# Antibody variants against a cyanobacterial thioredoxin family protein

The target is a thioredoxin family protein from Cyanobacteriota.

Target sequence (residues written without a prefix): MRQNRLILFSRAGCCLCEGLEARLRKLALEHLTPPLTLSVIDIDGADVTSEENARYSLEIPVLFIELKSPVRRFELPRVSPRLTEEGLLNWLKKNLQEKMERI

Starting antibody Fv (heavy chain H: and light chain L:, each numbered sequentially): VH: QVQLVQSGAEVKKPGASVKVSCKGSGYTFTRYEMHWVRQAPGQRLEWIGEIDPHDGDAKYNQKFKGRVTLTVDISASTAYMELSSLRSEDTAVYYCARDEIVTFGFIWGQGTLVTVSS VL: DVVMTQSPLSLPVTPGEPASISCRSSQSLLFDDDYSFLNWYLQKPGQSPQLLIYGASNRFSGVPDRFSGSGSGTDFTLKISRVEAEDVGVYYCMQNTQYPFTFGQGTKVEIK

Folding the sequences together gives this model.
């Protein structure tokens, strides 16, 4: 079965990125509707095109939801660094539910 | 640097099969779906299907149902498209393409010309 | 299948003049209230297609600002405000809202 993803554009040494990643890894993302798998992509790394780097290298951390079959991606709002783990999970549920209701 | 490098041109007779390869480099192969698109001479681009390299799950354009098979070899970072029971109207340039997160567009291979003639 | 219909199919232009290409889909391409899954590609002679516009109206990085896209839902337009010699080729619209993904017939732009 294809895996829907929560994509994080990140960079080593970005404190906000590393903090967000650590919080996301503690969440039970598999209990979201639909379930998500975290995918962390280094904005400076091999996976990223120069256009993606140019667009987002100064805006990280950036989150996308990727839905499969067919692939659809939407960028999430910039997340507050002050959210607790519970706040972050609720924020994800809200954004995901909103998009799922529209498609 | 993301690159998709395809196998060379092929000449086939009607009724044969062709298998086109597409080696992806410069990215984590299993993170992105691979698409296949063809263009017959003077004709529009035509989507053939897609495969998720993570689990080998493929979706096909119904037009090609039963004649096309998409596969991957993860260890070689290579996707394959096999088209069987070839006809003269299958003469086309065949492209592999990877999706791009930001634009939902394609990053294209260089194309592989397949010529089907008696 | 979502049918994509382009007009015109052939567009001879004089350099410096504007050009306009229409694309119509048989079904809505809206993902949400604001975003349409409609891309425009240019295929220059002897090359693979290259992305010009995504999401109906967003210029891809490095694409000159003489190119603009507009439209939503089912009716889309690509405009070139002042055509240059390097703009020749075949322009395609594409939808990726549902399987199978489909392209328009193409519009061949050439210098007359």
């Amino acid at each position: 079965m294809r895996q829907n993803r929560l994509i994080l554009f990140s960079r080593a040494g970005c404190c906000l990125c590393e903090g967000l990643e650590a919080r996301l890894r503690k969440l039970a993302l598999e209990h979201l509707t639909p379930p998500l798998t975290l995918s962390v992509i280094d904005i400076d790394g091999a996976d990223v095109t120069s256009e993606e780097n140019a667009r987002y290298s100064l805006e990280i951390p950036v989150l996308f939801i990727e839905l499969k079959s067919p692939v659809r991606r939407f960028e999430l709002p910039r997340v507050s660094p002050r959210l607790t783990e519970e706040g972050l999970l609720n924020w994800l549920k809200k954004n995901l539910q909103e998009k799922m209701e529209r498609i | 640097q993301v690159q998709l490098v395809q196998s060379g041109a092929e000449v086939k007779k009607p009724g044969a099969s062709v298998k086109v390869s597409c080696k992806g480099s410069g990215y984590t192969f299993t993170r992105y779906e691979m698409h296949w698109v063809r263009q017959a001479p003077g004709q529009r681009l035509e989507w053939i299907g897609e495969i998720d390299p993570h689990d080998g799950d493929a979706k096909y354009n119904q037009k090609f149902k039963g004649r096309v098979t998409l596969t991957v070899d993860i260890s070689a970072s290579t996707a394959y498209m096999e088209l069987s029971s070839l006809r003269s109207e299958d003469t086309a340039v065949y492209y592999c393409a990877r999706d791009e997160i930001v634009t939902f567009g394609f990053i294209w291979g260089q194309g592989t010309l397949v010529t089907v003639s008696s | 299948d979502v049918v994509m219909t382009q007009s015109p199919l052939s567009l001879p232009v004089t350099p410096g003049e504007p050009a306009s290409i229409s694309c119509r889909s048989s079904q809505s391409l809206l993902f949400d209230d604001d975003y349409s899954f409609l891309n425009w590609y240019l295929q220059k002679p002897g090359q693979s297609p290259q992305l010009l516009i995504y999401g109906a109206s967003n210029r891809f990085s490095g694409v000159p600002d003489r190119f603009s896209g507009s439209g939503s839902g089912t009716d889309f337009t690509l405009k070139i405000s002042r055509v240059e010699a390097e703009d020749v080729g075949v322009y395609y619209c594409m939808q990726n809202t549902q399987y199978p993904f489909t392209f328009g017939q193409g519009t061949k732009v050439e210098i007359k």

All structures and effects on binding here are a prediction model's best guesses, not measurements.

## H:F104W

H:F104, in CDR-H3, lies against target R72 and R73, and this change enlarges it to tryptophan. The variant's predicted affinity is lower than that of its parent, the starting Fv. No reliable pose emerges, so I can only suspect that the bigger ring lacks room. The phenylalanine stays.

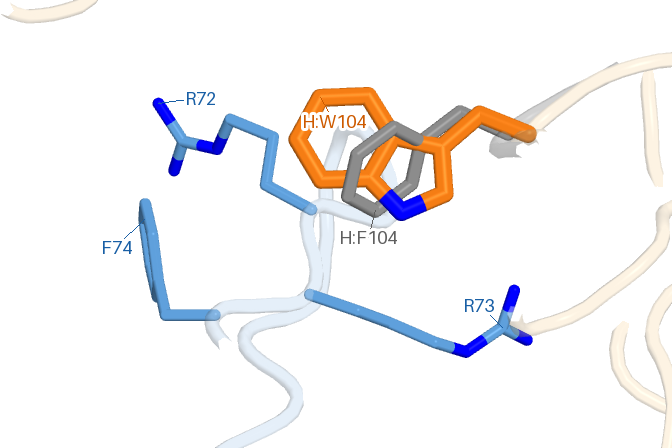
H:F104W beside target R72, R73 and F74, with the old side chain gray, the new one orange and target residues blue. Only one of the repeated predictions is pictured each time, with dashes for its possible hydrogen bonds; the text goes by what most predictions agree on, which may be fewer bonds.

## H:H54E

H:H54, in CDR-H2, has no consistent partner on the target and here becomes glutamate. I'd call this a big winner for predicted binding, and it becomes the parent. The glutamate touches R2 and forms a salt bridge with R5. Its neighbours rearrange too: H:D52 pairs with R2 in place of H:E33 and H:E50, while H:D55 engages K68 and the R2 backbone. An acid suits this basic patch, but the gain could equally come from removing the histidine.

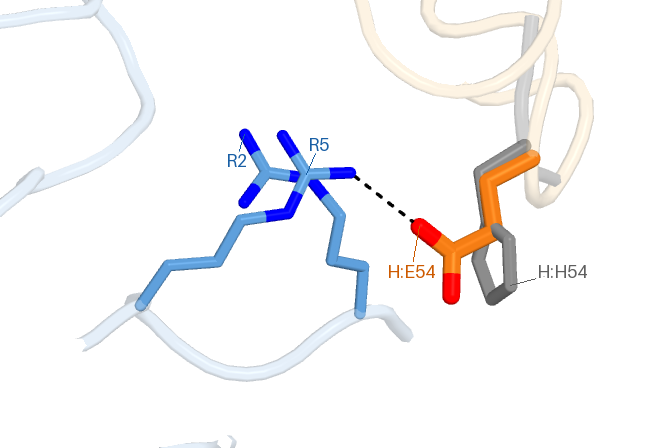
H:H54E with target R2 and R5.

## L:Y99L

Leucine replaces L:Y99, the CDR-L3 tyrosine resting on S69 and P70. What this does, basically, is sharply reduce predicted binding, so it is dropped. The pose is too uncertain to read. Aromatic rings stack well on proline, and leucine probably cannot supply that flat face.

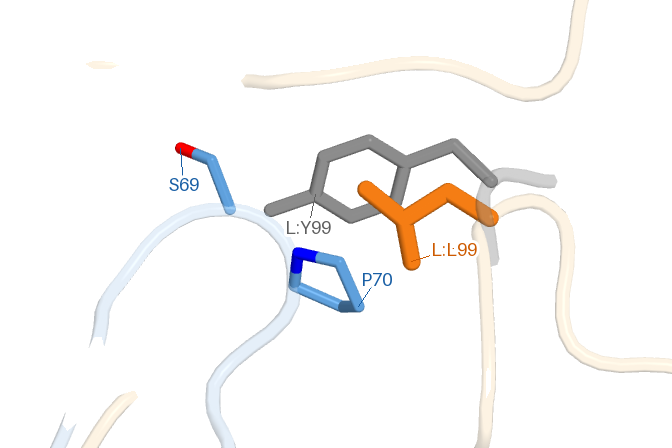
L:Y99L at target S69 and P70.

## H:F104N

The H:F104 ring, still against R72 and R73, gives way to asparagine. The predicted outcome, relative to the parent, is a gain, and the change carries forward. H:N104 hydrogen-bonds to the R73 backbone. Elsewhere H:R31 reaches the V40 backbone and L:F31 meets L67, though L:T97 loses its bond to R72 and H:D55 its bridge to K68. Given the tryptophan result, I infer that this spot prefers something smaller and more polar.

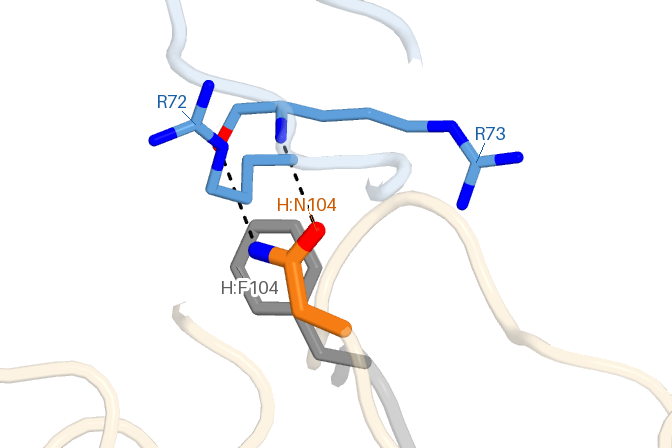
H:F104N with target R72 and R73.

## H:Y27L

H:Y27, in CDR-H1, only grazes A46 and D47. If leucine is introduced here, binding is expected to stay about the same, and the parent stands. The leucine just brushes D47, suggesting that neither side chain contributes much.

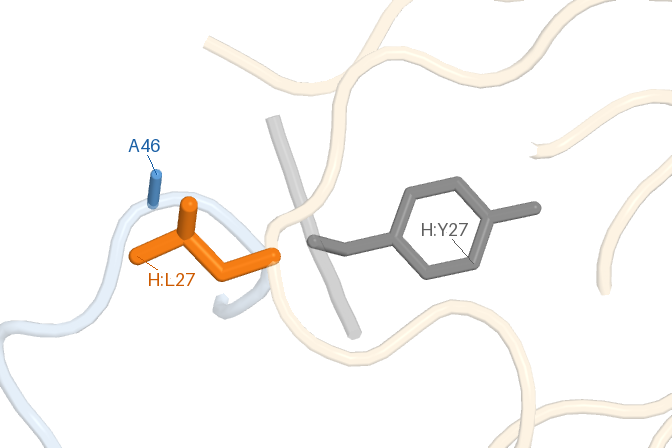
H:Y27L near target A46, with the old binder laid onto the new pose.

## H:I101K

Lysine replaces H:I101, which nestles among I7, F9, F64 and R73 from CDR-H3 and makes a backbone hydrogen bond to E52. The modelled effect on binding is a large reduction, so isoleucine stays. The lysine still touches I7 and R73, but loses both phenylalanines and the hydrogen bond. Its charge also lands near R5 and R73, so it likely trades hydrophobic contact for repulsion.

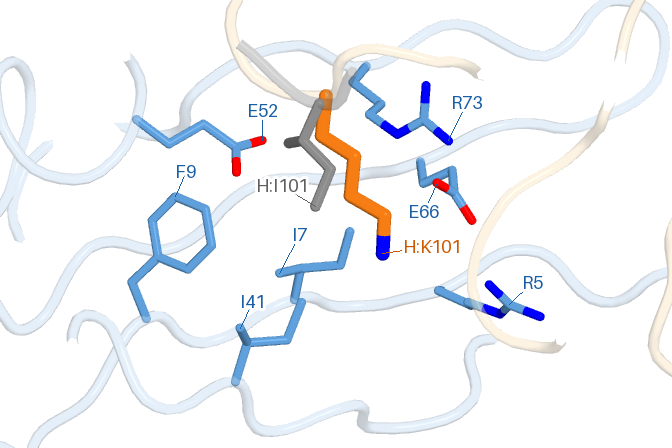
H:I101K among target R5, I7, F9, E52 and R73.

## H:D57F

H:D57, in CDR-H2, forms a salt bridge with R2 and here becomes phenylalanine. Seemingly, predicted affinity is about the same, and the parent is kept. The ring lies against R2, perhaps making up for the lost charge pair.

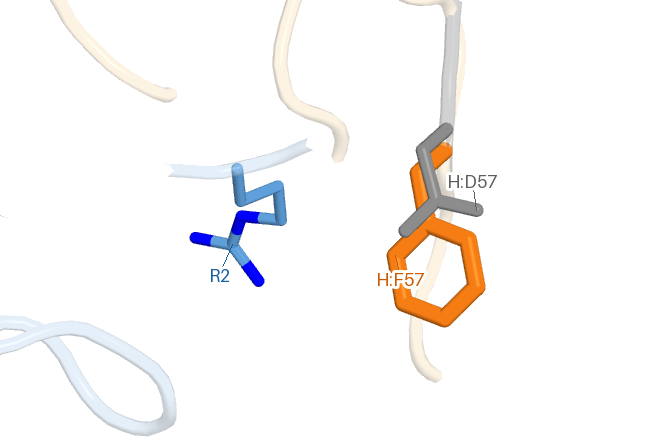
H:D57F beside target R2.

## H:E33R

This change reverses the charge of H:E33, a CDR-H1 residue touching V71. I'd call it a loser for predicted binding, and it is set aside. Arginine still touches V71, so the contacts don't explain the loss. A positive charge may be unwelcome in the neighbourhood of K68 and R73.

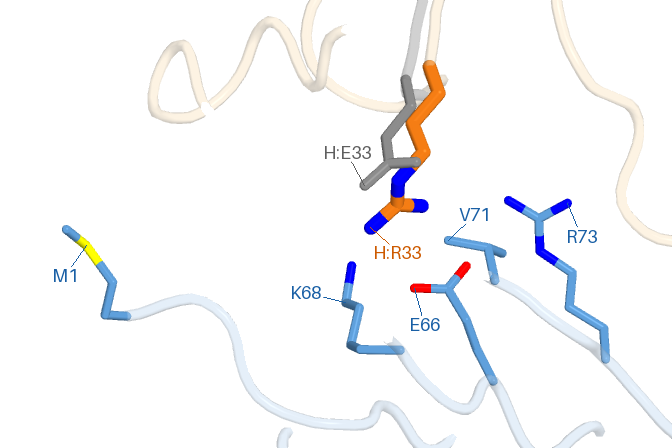
H:E33R with target E66, K68, V71 and R73.

## H:I101L

H:I101, among I7, F9, F64 and R73, is swapped for its isomer leucine. Basically, this leaves predicted binding as it was, and the parent remains. Leucine keeps those partners and the backbone bond to E52. Set beside lysine, it suggests that hydrophobic character matters more here than branching.

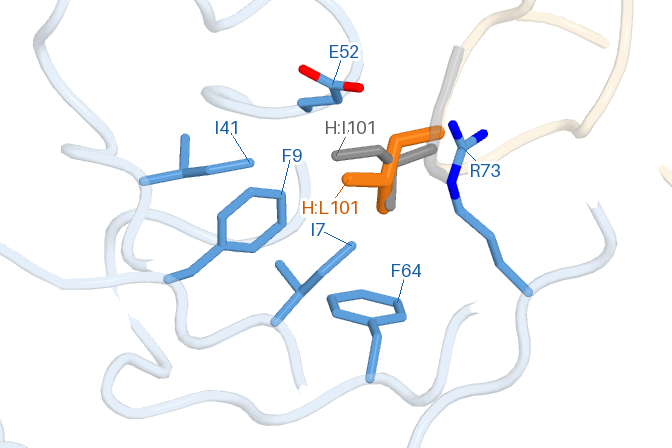
H:I101L among target I7, F9, E52, F64 and R73.

## H:D55L

Leucine replaces H:D55 of CDR-H2, which in this parent only skims M1 and R2. The computed binding outcome is a wash, and the change is not kept. Leucine makes fuller contact with both residues, but a chain terminus is often mobile and may offer little in return.

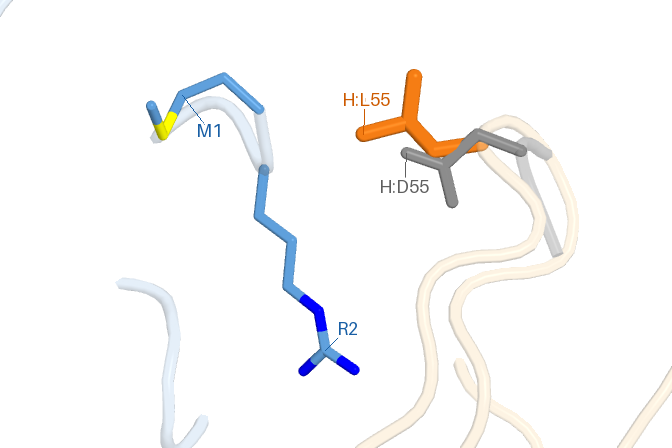
H:D55L at target M1 and R2.

## H:E33Q

H:E33 sits against V71, and glutamine offers the same shape without the charge. If it is introduced, predicted binding holds about steady, so the parent is unchanged. The V71 contact survives. The negative charge looks dispensable, which points to positive charge or extra bulk as arginine's problem.

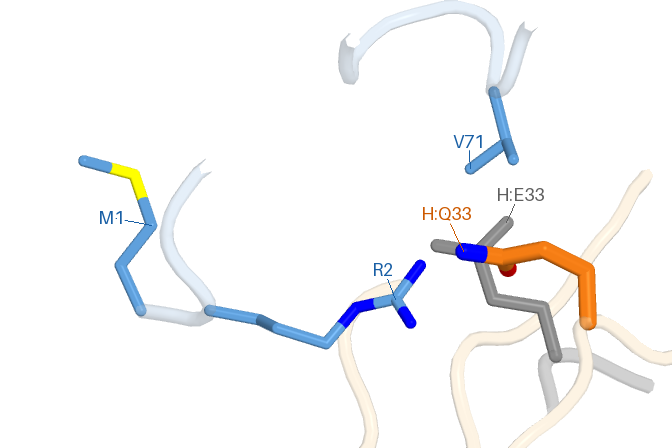
H:E33Q with target M1, R2 and V71.

## H:R31F

Phenylalanine replaces H:R31, which reaches from CDR-H1 to salt-bridge D47 and hydrogen-bond the V40 backbone. Judged against the parent, the predicted effect on binding is a reduction, and arginine stays. H:F31 leans on D47 and its backbone bonds to R5, but both of the arginine's polar links are gone. A ring is presumably a poor substitute beside a carboxylate.

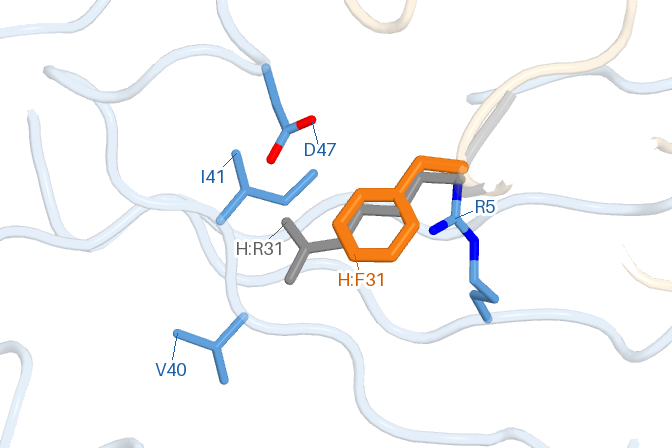
H:R31F among target R5, V40, I41 and D47.

## H:Y32D

Next door, H:Y32 covers D47 and hydrogen-bonds to its backbone. With aspartate there, the variant's predicted affinity is lower, and it is dropped. H:D32 forms salt bridges with R5 and R73 but sits near the like-charged E66. It also leaves D47, which loses its bridge to H:R31 and its bond to the H:T28 backbone. The new charge pairs apparently do not repay that disturbance.

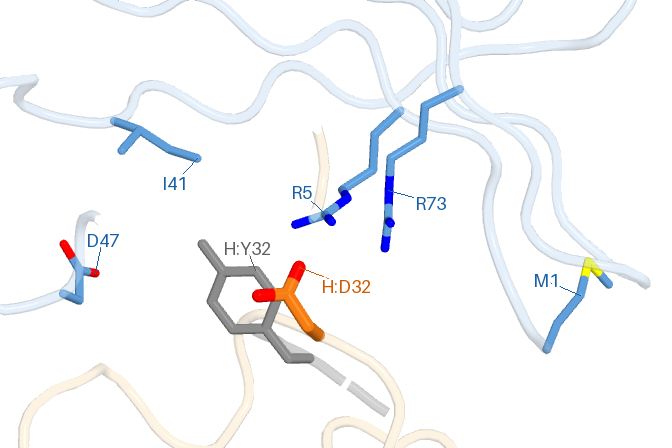
H:Y32D with target R5, I41, D47 and R73.

## H:Y32F

This change removes only the hydroxyl from H:Y32, the tyrosine lying on D47 and bonded to its backbone. I'd call it a winner for predicted binding, and it becomes the parent. The ring stays on D47 without the hydrogen bond. Farther off, L:D33 gains a salt bridge to R102, while L:Y54 and L:S61 lose their bonds to E51. The ring seems to be the useful part, and the hydroxyl may cost more to strip of water than its bond returns.

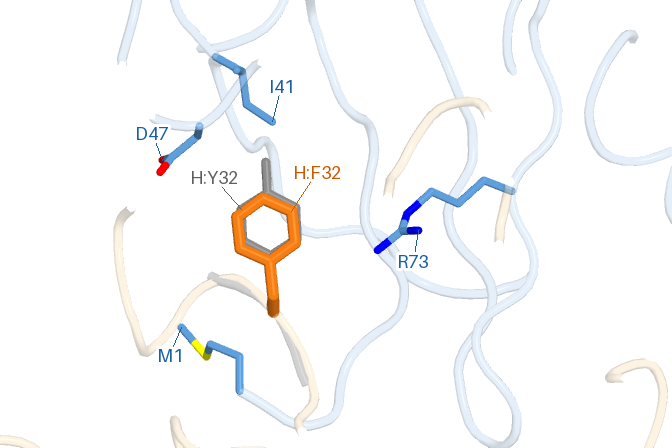
H:Y32F with target I41, D47 and R73.

## H:E54F

Phenylalanine replaces H:E54, the salt-bridge partner of R5. What this does is leave modelled binding much as it was, so glutamate is retained. The ring finds no lasting contact with the target. The bridge therefore looks dispensable in this parent, and the earlier gain may owe more to losing histidine than to adding an acid.

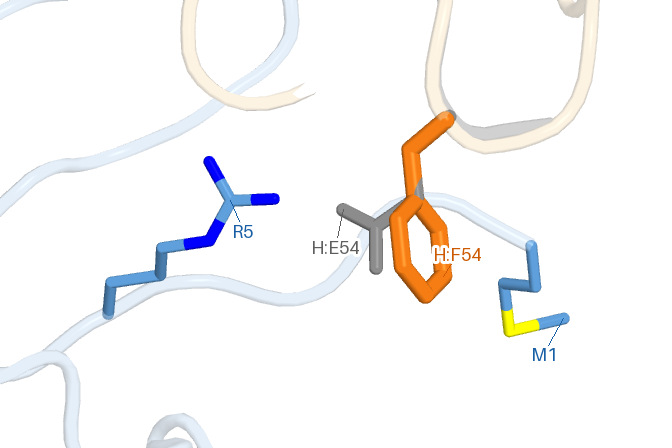
H:E54F near target M1 and R5.

## L:F101L

L:F101, in CDR-L3, rests on P70 and here becomes leucine. Compared with the parent, the predicted outcome is a wash, and phenylalanine stays. Leucine also reaches P70, so a nonpolar side chain seems to suffice, in contrast to L:Y99 on the same target loop.

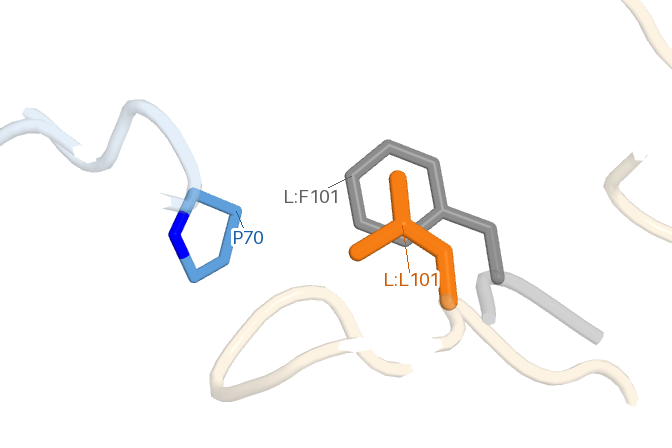
L:F101L against target P70.

## H:Y27F

H:Y27 still makes only glancing contact with A46 and D47. If phenylalanine goes in, binding is predicted to stay about the same, and the parent stands. The new ring touches the same residues just as lightly, which fits the leucine result and suggests a tolerant edge position.

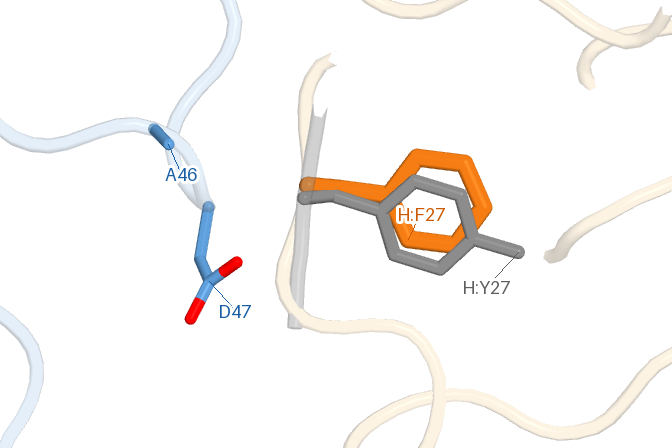
H:Y27F beside target A46 and D47.

## H:H54E + H:F104N + H:Y32F

The best design overall carries these three changes and is predicted to bind far better than the starting Fv, with a confidently modelled interface.

Final sequence: VH: QVQLVQSGAEVKKPGASVKVSCKGSGYTFTRFEMHWVRQAPGQRLEWIGEIDPEDGDAKYNQKFKGRVTLTVDISASTAYMELSSLRSEDTAVYYCARDEIVTNGFIWGQGTLVTVSS VL: DVVMTQSPLSLPVTPGEPASISCRSSQSLLFDDDYSFLNWYLQKPGQSPQLLIYGASNRFSGVPDRFSGSGSGTDFTLKISRVEAEDVGVYYCMQNTQYPFTFGQGTKVEIK

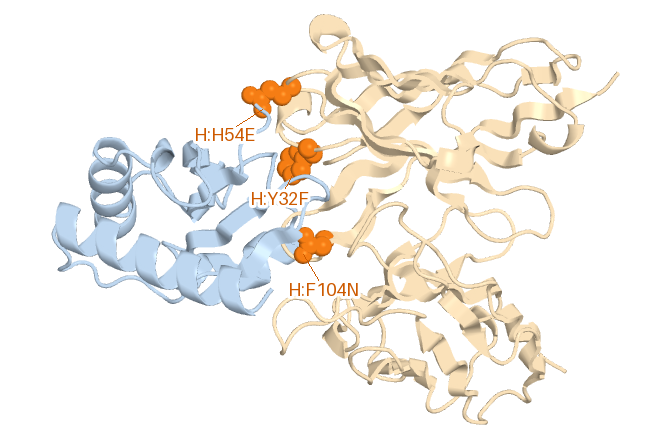
The whole final complex, with the target pale blue, the binder pale orange and side chains that differ from the start as orange spheres.

## What this target wants from a binder

The predictions favor a hydrophobic CDR-H3 anchor on the target's F9 strand. Isoleucine or leucine serves at H:101, with H:V102 alongside against F9, E52 and Y56. Around D47 they favor arginine at H:31 and an aromatic ring at H:32, preferably phenylalanine. The S69 and P70 loop favors tyrosine at L:99 but accepts phenylalanine or leucine at L:101.

At H:104 the small, polar asparagine does best, although it keeps no steady contact in the final model, so shedding bulk may be what counts. At H:54, glutamate is far preferable to histidine, and phenylalanine does about as well. L:F31 on the L67 and F74 surface also contributes contacts, as do the acids H:D99, L:D32 and L:D33 facing R73, K99 and R102, but no variant tests them.

The predictions argue against positive charge at H:101 or H:33, extra bulk at H:104, and giving up the H:31 arginine or the rings at H:32 and L:99. Positions H:27, H:55 and H:57 tolerate the changes tried without gaining from them. Even on this highly charged surface, an added salt bridge is by itself a poor guide to better predicted binding.